# Mutating an antibody Fv against a bacterial DUF736 family protein

The target is a bacterial DUF736 family protein: MTTENQPATKRPTHRVSFSRIVGKKEDGSDKLGAAREIGAVWARNGDKKGGVIKFDHIPVELTRHEGVLFLLPVE

The starting Fv, numbered sequentially along each chain, is: VH: EVQLQQSGPELEKPGASVKISCMASGYTFTDHYMNWVKQSNGKSLEWIGNIYPEYGVVRYNQKFKDKATLTVDKSSSTAYMQLKSLTSEDSAVYYCARSAGIVSKKNLKDYWGQGTSVTVSS VL: DIVMTQSPATLSVTPGDRVSLSCRASQSVKYYFHWYQQKSHESPRLLIKYDKKVGIPSRFSGSGSGSDFTLSINSVEPEDVGVYYCQNSKGNTKTFGSGTKLEIK

Predicted starting complex, target first:
């Protein structure tokens, strides 16, 4: 393991938020259930592009296409 | 200046529902989480949940997932919390609170509404 | 859920005293730890977001890491009366401690 791939900051930039699809809204778009945080994203060092994602867990629903992932800014 | 103005006090009967509003001004409504907090007996604080207004994405404290519903109206910069099936245990002061947001590097201040008293009487 | 345990429940002091308020989390909360103050008849307000003060007097300081945190007031003033809450914001549920009431004897 190399320290060169460490996140740029000690704090994440985003929360990885998972919401299940639980139905349809009146306008026909997907109705989402309550969100759960399942991981976080850190910025990369310097001017490097992209981010580093670390998951706490991966919901089984992701293997079944039954939800949506959001990258939401941290508070 | 950032302001969160909550709707007024509610007096309701057991079994009823109530919808509390929180009108935001002085900032870009869709850039910040809106949190809801219950305060019982002037001391006990419980986080109910939050909503990210840009996407309408909601997280709930498991204790409140069958009690509270959080929504927003982006066009009026207003957040709502509906409490259903009221019991005396729902009597409390309820706050909306805007977090500091990720892009604010100098101003970490949060902002809270004035609170909405809900009283459930039988 | 992460349980936040605050002690003491009430702290009665004389102006000028140095005081410490303790908060212990049931598991590590890393960067997701915060202090709030609520004065009588007011809404709570954020004092310290992890290691950053939010426009508060220099006599306040936060310390600790992981699961053990302390809020210190170097020289208590009458305006500091109120209830102090710790909060964890790690994971799916934010949780508050039960509060420490700071009062002047």

All structures and binding effects here are computed predictions, not experimental measurements.

## Round 1: heavy Tyr52Asp

Is heavy Tyr52Asp expected to enhance or reduce affinity?

It is expected to reduce it greatly. In CDR-H2, heavy Tyr52 rests against target strand residues Leu72 and Pro73. With aspartate, no reliable binding pose emerges, plausibly because a short, charged side chain cannot cover this nonpolar surface. The starting design remains the incumbent, the best so far.

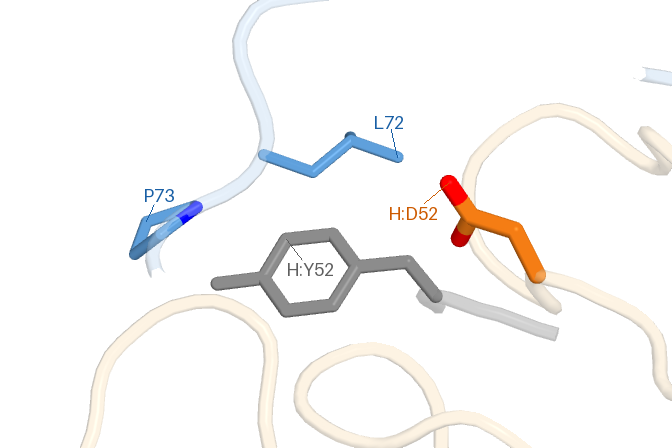
Heavy Tyr52Asp is shown with the old side chain gray, the new one orange, and target Leu72 and Pro73 blue. These views use one predicted model apiece and draw its polar contacts as dashes; the text goes by what most predictions agree on, which may be fewer bonds.

## Round 2: heavy Tyr33Glu

Suppose heavy Tyr33Glu is introduced. What happens to binding?

It is predicted to weaken sharply, so the incumbent stays. Heavy Tyr33, in CDR-H1, lies against target Leu72 and Glu75 and hydrogen-bonds to the backbone of target Pro73. The mutant cannot be placed with confidence. Losing the ring and bringing an acid near target Glu75 may both contribute.

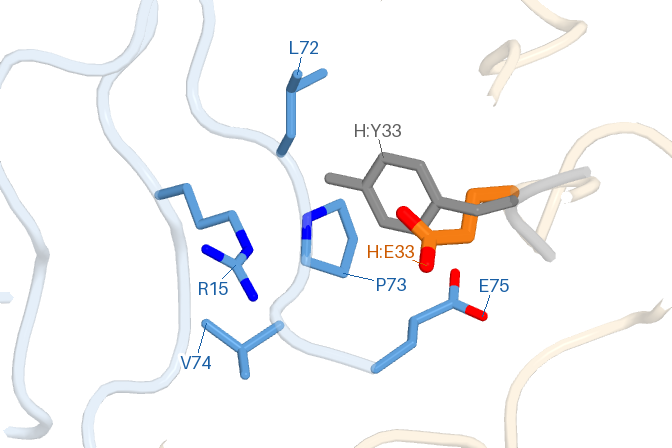
Heavy Tyr33Glu is shown with target Leu72, Pro73 and Glu75.

## Round 3: heavy Asn50Lys, light Tyr32Arg, light Lys94Arg

Does combining heavy Asn50Lys, light Tyr32Arg and light Lys94Arg weaken or strengthen the association?

It weakens the modelled association, and the set is dropped. Heavy Lys50 in CDR-H2 turns a glancing contact with target Glu75 into a salt bridge, while light Arg94 in CDR-L3 preserves its predecessor's bridge to that residue. In CDR-L1, however, light Arg32 puts positive charge near target Arg15, which the tyrosine only brushed.

The pose shifts, separating heavy Tyr33 from target Leu72 and breaking the backbone hydrogen bond between heavy Val58 and target Ala35. Repulsion may contribute, but no single mutation can be blamed.

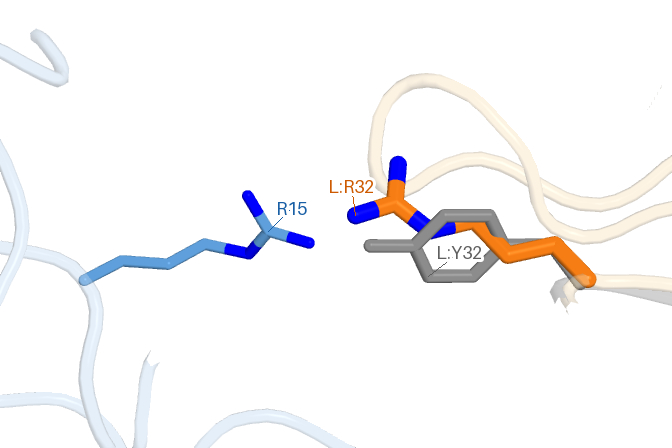
Light Tyr32Arg is shown near target Arg15, with the old binder laid onto the new pose.

## Round 4: heavy Tyr33Lys, heavy Val58Asn, light Ser89Asn

Is binding better after heavy Tyr33Lys, heavy Val58Asn and light Ser89Asn, or not?

No, it is predicted to be far worse. In the incumbent, which stays, heavy Val58 and light Ser89 use their backbones to bond with target Ala35 and Arg15, respectively. Such bonds can survive a side-chain change, so suspicion falls on losing the heavy Tyr33 ring, but the variant gives no trustworthy pose and does not separate the effects.

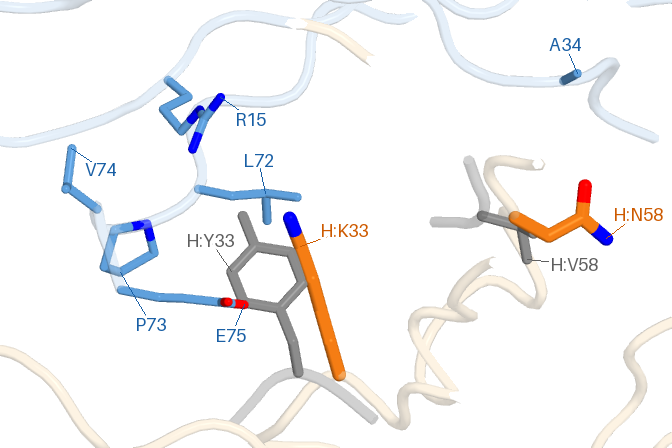
Heavy Tyr33Lys and Val58Asn are shown with target Ala34, Leu72, Pro73 and Glu75.

## Round 5: light Gly91Leu

In short, what is the expected effect of light Gly91Leu?

Little change in binding is expected, and glycine is kept. The backbone of light Gly91, in CDR-L3, hydrogen-bonds to target Arg15, whereas leucine makes no lasting contact. The pose shifts, and heavy Tyr33 and Val58 lose the same contacts as in round 3. These losses do not explain the neutral result.

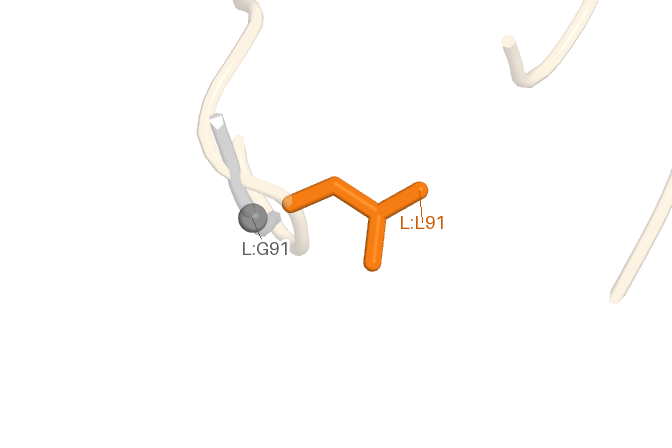
Light Gly91Leu is shown with the old binder laid onto the new pose.

## Round 6: heavy Asn35Arg, Tyr52Leu, Ile102Tyr

Are heavy Asn35Arg, Tyr52Leu and Ile102Tyr together expected to raise or lower affinity?

They are expected to lower it greatly, and none is kept. In the incumbent, heavy Asn35 hydrogen-bonds to target Glu75, heavy Tyr52 covers target Leu72 and Pro73, and heavy Ile102 meets target Pro73 and Val74. All three heavy CDRs thus change where they hold the target's C-terminal stretch. No dependable pose shows which change matters most.

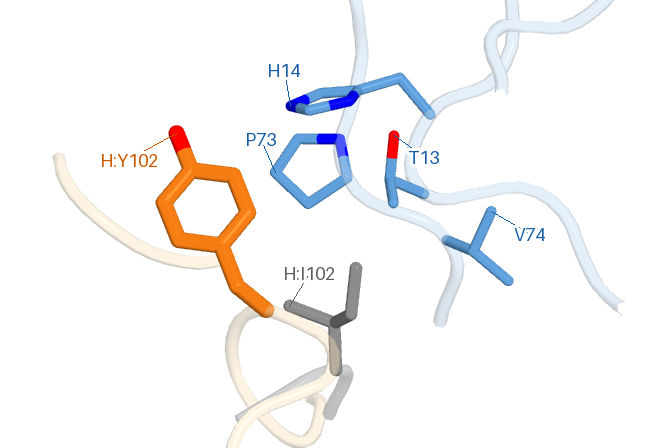
Heavy Ile102Tyr is shown with target Thr13, His14, Pro73 and Val74.

## Round 7: heavy Gly56Asp

Suppose the binder carries heavy Gly56Asp. How does binding respond?

It is predicted to improve, and this variant becomes the incumbent. Heavy Gly56 in CDR-H2 has no stable target contact, while aspartate forms a salt bridge with target strand residue Lys25. The gain probably comes from adding a charge pair without sacrificing a useful side chain.

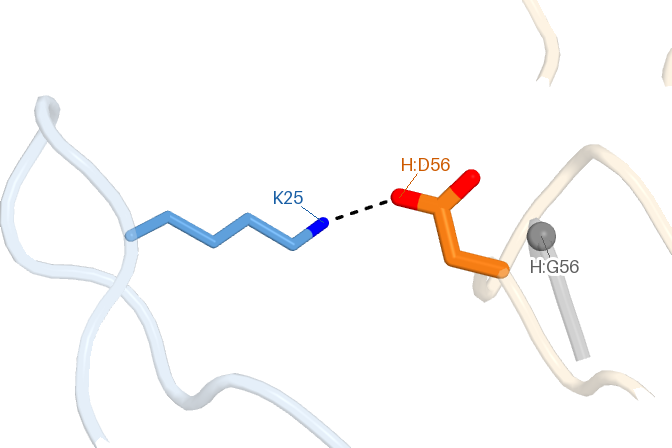
Heavy Gly56Asp is shown with target Lys25.

## Round 8: heavy Tyr33Arg

Does heavy Tyr33Arg weaken or strengthen the association?

It greatly weakens the predicted association and is discarded. Arginine keeps the hydrogen bond to target Pro73 and adds a salt bridge to target Glu75, but lacks the tyrosine's contact with target Leu72. Heavy Tyr55 and Val57 also lose that leucine, and heavy Tyr52 loses target Pro73. The new charge pair apparently cannot replace this nonpolar packing.

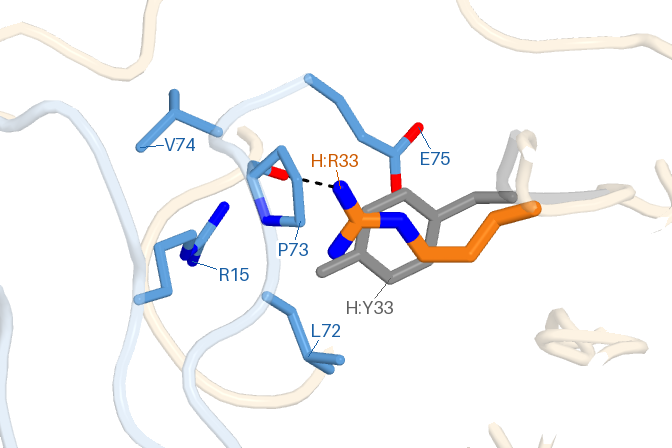
Heavy Tyr33Arg is shown with target Leu72, Pro73 and Glu75.

## Round 9: heavy Tyr33Asp, Tyr52Phe, Ile102Lys

Is binding better after heavy Tyr33Asp, Tyr52Phe and Ile102Lys?

No, computed binding is much worse, and the incumbent stands. Both tyrosines contact target Leu72 in the incumbent, while heavy Ile102 now only grazes target Val74. The variant has no credible pose. Because heavy Tyr33 is lost too, this says little about whether phenylalanine alone could serve at heavy position 52.

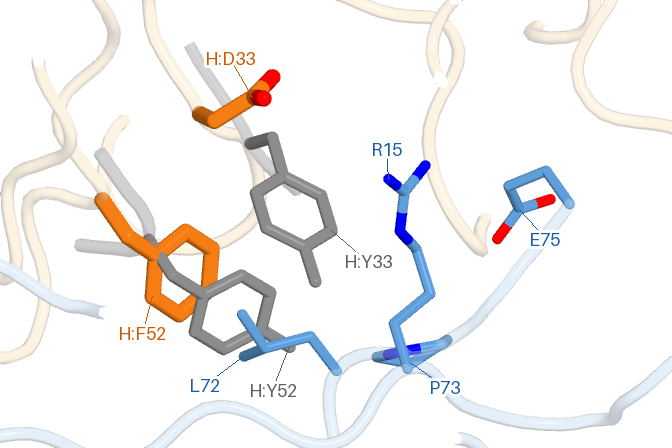
Heavy Tyr33Asp and Tyr52Phe are shown with target Leu72, Pro73 and Glu75.

## Round 10: heavy Tyr52Asn, Arg59Lys, Ala100Trp

Briefly, what should heavy Tyr52Asn, Arg59Lys and Ala100Trp do to binding?

They are expected to diminish it severely, and all are dropped. In the incumbent, heavy Arg59 lies against target Ala35 and pairs with target Glu37, and heavy Ala100 in CDR-H3 scarcely reaches target Glu75. Removing the heavy Tyr52 ring or adding a bulky tryptophan could be costly, but the mutant's pose is too uncertain to tell.

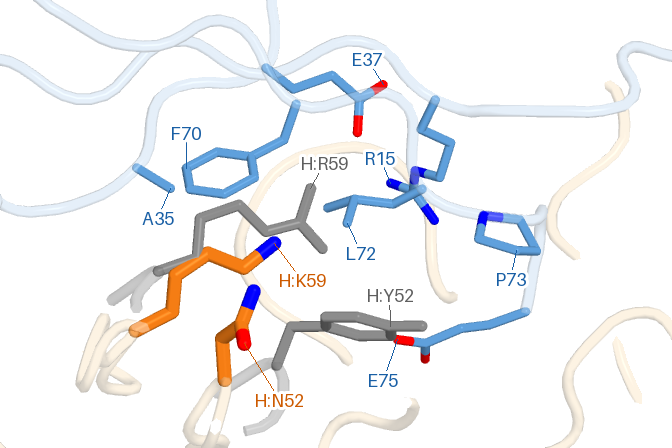
Heavy Arg59Lys and Tyr52Asn are shown with target Ala35, Glu37, Leu72 and Pro73.

## Round 11: heavy Tyr33Asp

Is heavy Tyr33Asp alone expected to enhance or reduce affinity?

A large reduction is expected, so tyrosine stays. Aspartate gives up the ring's packing and the bond to target Pro73, and sets negative charge beside target Glu75. Heavy Asn50 loses a hydrogen bond to that glutamate, and heavy Tyr52 and Tyr55 lose packing. Since arginine also fares badly, the missing tyrosine is a likelier common cause than charge repulsion.

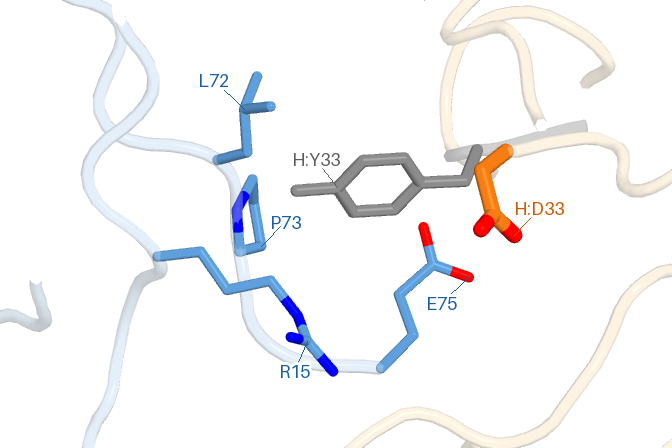
Heavy Tyr33Asp is shown with target Arg15, Leu72, Pro73 and Glu75.

## Round 12: heavy Asn35Lys

Suppose heavy Asn35Lys is introduced. What becomes of binding?

It is predicted to weaken, and asparagine is retained. In this incumbent, heavy Asn35 in CDR-H1 only skims target Glu75. Lysine finds no steady partner despite its complementary charge, and light Lys94 ends up near target Arg15. That repulsion may account for some of the loss.

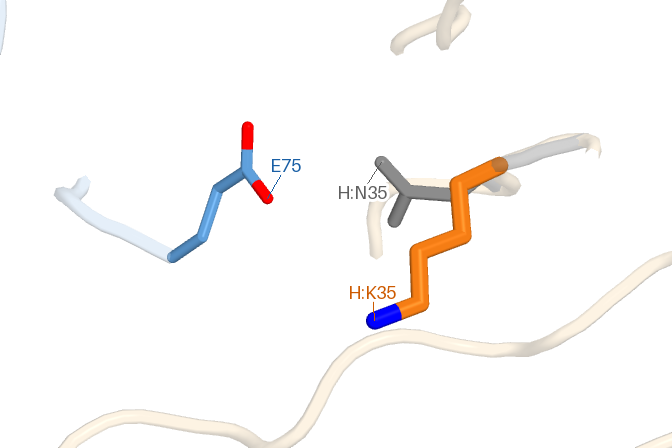
Heavy Asn35Lys is shown with target Glu75.

## Round 13: heavy Gly101Leu, heavy Ile102Ala, light Asn92Asp

Do heavy Gly101Leu, heavy Ile102Ala and light Asn92Asp weaken or strengthen the association?

They strengthen the modelled association, and all three enter the incumbent. In CDR-H3, the old residues make only marginal contact with target Glu75 and Val74. Now heavy Leu101 sits on target Pro73, heavy Ala102 nestles against target Val74 with a hydrogen bond between their backbones, and heavy Val103 reaches target Thr13.

Light Asp92 keeps the asparagine's contacts with target Arg36 and Glu37, though it brings like charge near the latter, and light Lys49 loses its bond to the backbone of target Glu75. A closer CDR-H3 fit may outweigh these costs, but no mutation is tested alone.

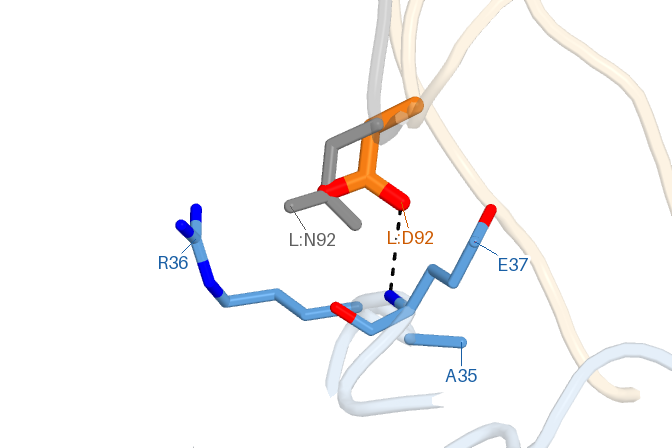
Light Asn92Asp is shown with target Ala35, Arg36 and Glu37.

## Round 14: heavy Asp56Tyr, light Lys49His, light Asp51Trp

Is binding better after heavy Asp56Tyr, light Lys49His and light Asp51Trp, or not?

It is predicted to be about the same, so the incumbent holds. Salt bridges from heavy Asp56 to target Lys25 and from light Asp51 to target Arg11 give way to faint contacts, and light Tyr31 and Tyr50 lose hydrogen bonds. In exchange, light framework residue His49 fits more closely against target Glu75, heavy Ser99 bonds to that glutamate, and the heavy Ala102 backbone bonds to target Arg11. Gains and losses seem to cancel.

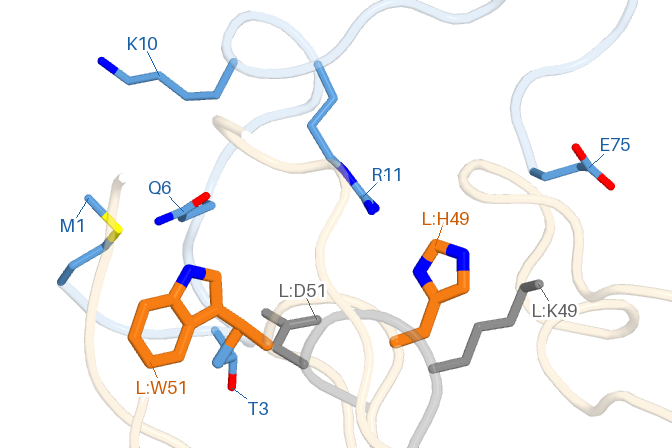
Light Asp51Trp and Lys49His are shown with target Thr3, Gln6, Arg11 and Glu75.

## Round 15: heavy Arg59Ala

What is the expected effect of heavy Arg59Ala?

It is expected to diminish binding and is not kept. Shortening this CDR-H2 side chain removes a positive charge near target Arg15, but also the contact with target Ala35, and heavy Tyr33 slips off target Leu72. The packing appears to be worth more than the relief from repulsion.

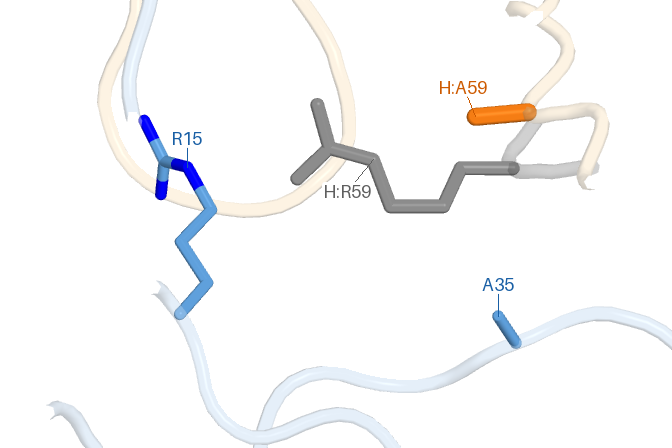
Heavy Arg59Ala is shown with target Arg15 and Ala35.

## Round 16: heavy Tyr33Arg

With CDR-H3 now altered, is heavy Tyr33Arg expected to raise or lower affinity?

It is again expected to lower it greatly, and the incumbent stays. Arginine still bonds to target Pro73 and pairs with target Glu75, but forfeits the tyrosine's packing against target Leu72 and Pro73. Heavy Tyr52 and Tyr55 lose contacts there too, suggesting that the ring supports its neighbours in both backgrounds.

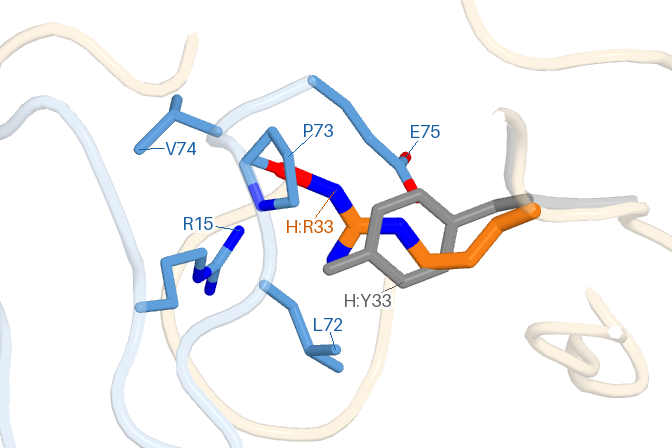
Heavy Tyr33Arg is shown with target Leu72, Pro73, Val74 and Glu75.

## The resulting design and what the target wants

The best design carries heavy Gly56Asp, Gly101Leu and Ile102Ala with light Asn92Asp. It is predicted to bind far better than the start, with moderate confidence in the modelled interface.

Its sequence is: VH: EVQLQQSGPELEKPGASVKISCMASGYTFTDHYMNWVKQSNGKSLEWIGNIYPEYDVVRYNQKFKDKATLTVDKSSSTAYMQLKSLTSEDSAVYYCARSALAVSKKNLKDYWGQGTSVTVSS VL: DIVMTQSPATLSVTPGDRVSLSCRASQSVKYYFHWYQQKSHESPRLLIKYDKKVGIPSRFSGSGSGSDFTLSINSVEPEDVGVYYCQNSKGDTKTFGSGTKLEIK

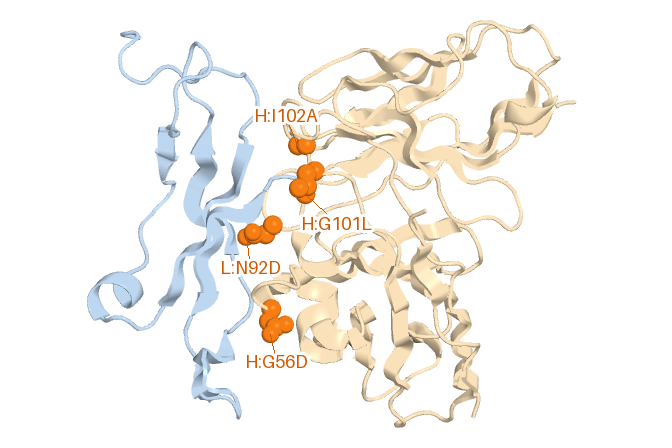
The whole complex is shown with the target pale blue, the binder pale orange, and side chains that differ from the start as orange spheres.

Above all, the predictions favor aromatic and nonpolar cover for target Phe70, Leu72 and Pro73, supplied by heavy Tyr33, Tyr52, Tyr55 and Val57. Single mutations support the first two tyrosines most directly, along with an acid at heavy 56 facing target Lys25 and arginine over alanine at heavy 59. Leucine at heavy 101 and a small alanine at heavy 102, against target Pro73 and Val74, are favored as a set with light Asp92.

Around this core, heavy Asn35, heavy Asn50 and light Lys94 give target Glu75 polar partners, while light Tyr31, Tyr50 and Asp51 engage the target loop around Arg11. The predictions disfavor either charge at heavy 33, aspartate at heavy 52, and extra positive residues around target Glu75. They favor a new salt bridge where it leaves the existing packing in place.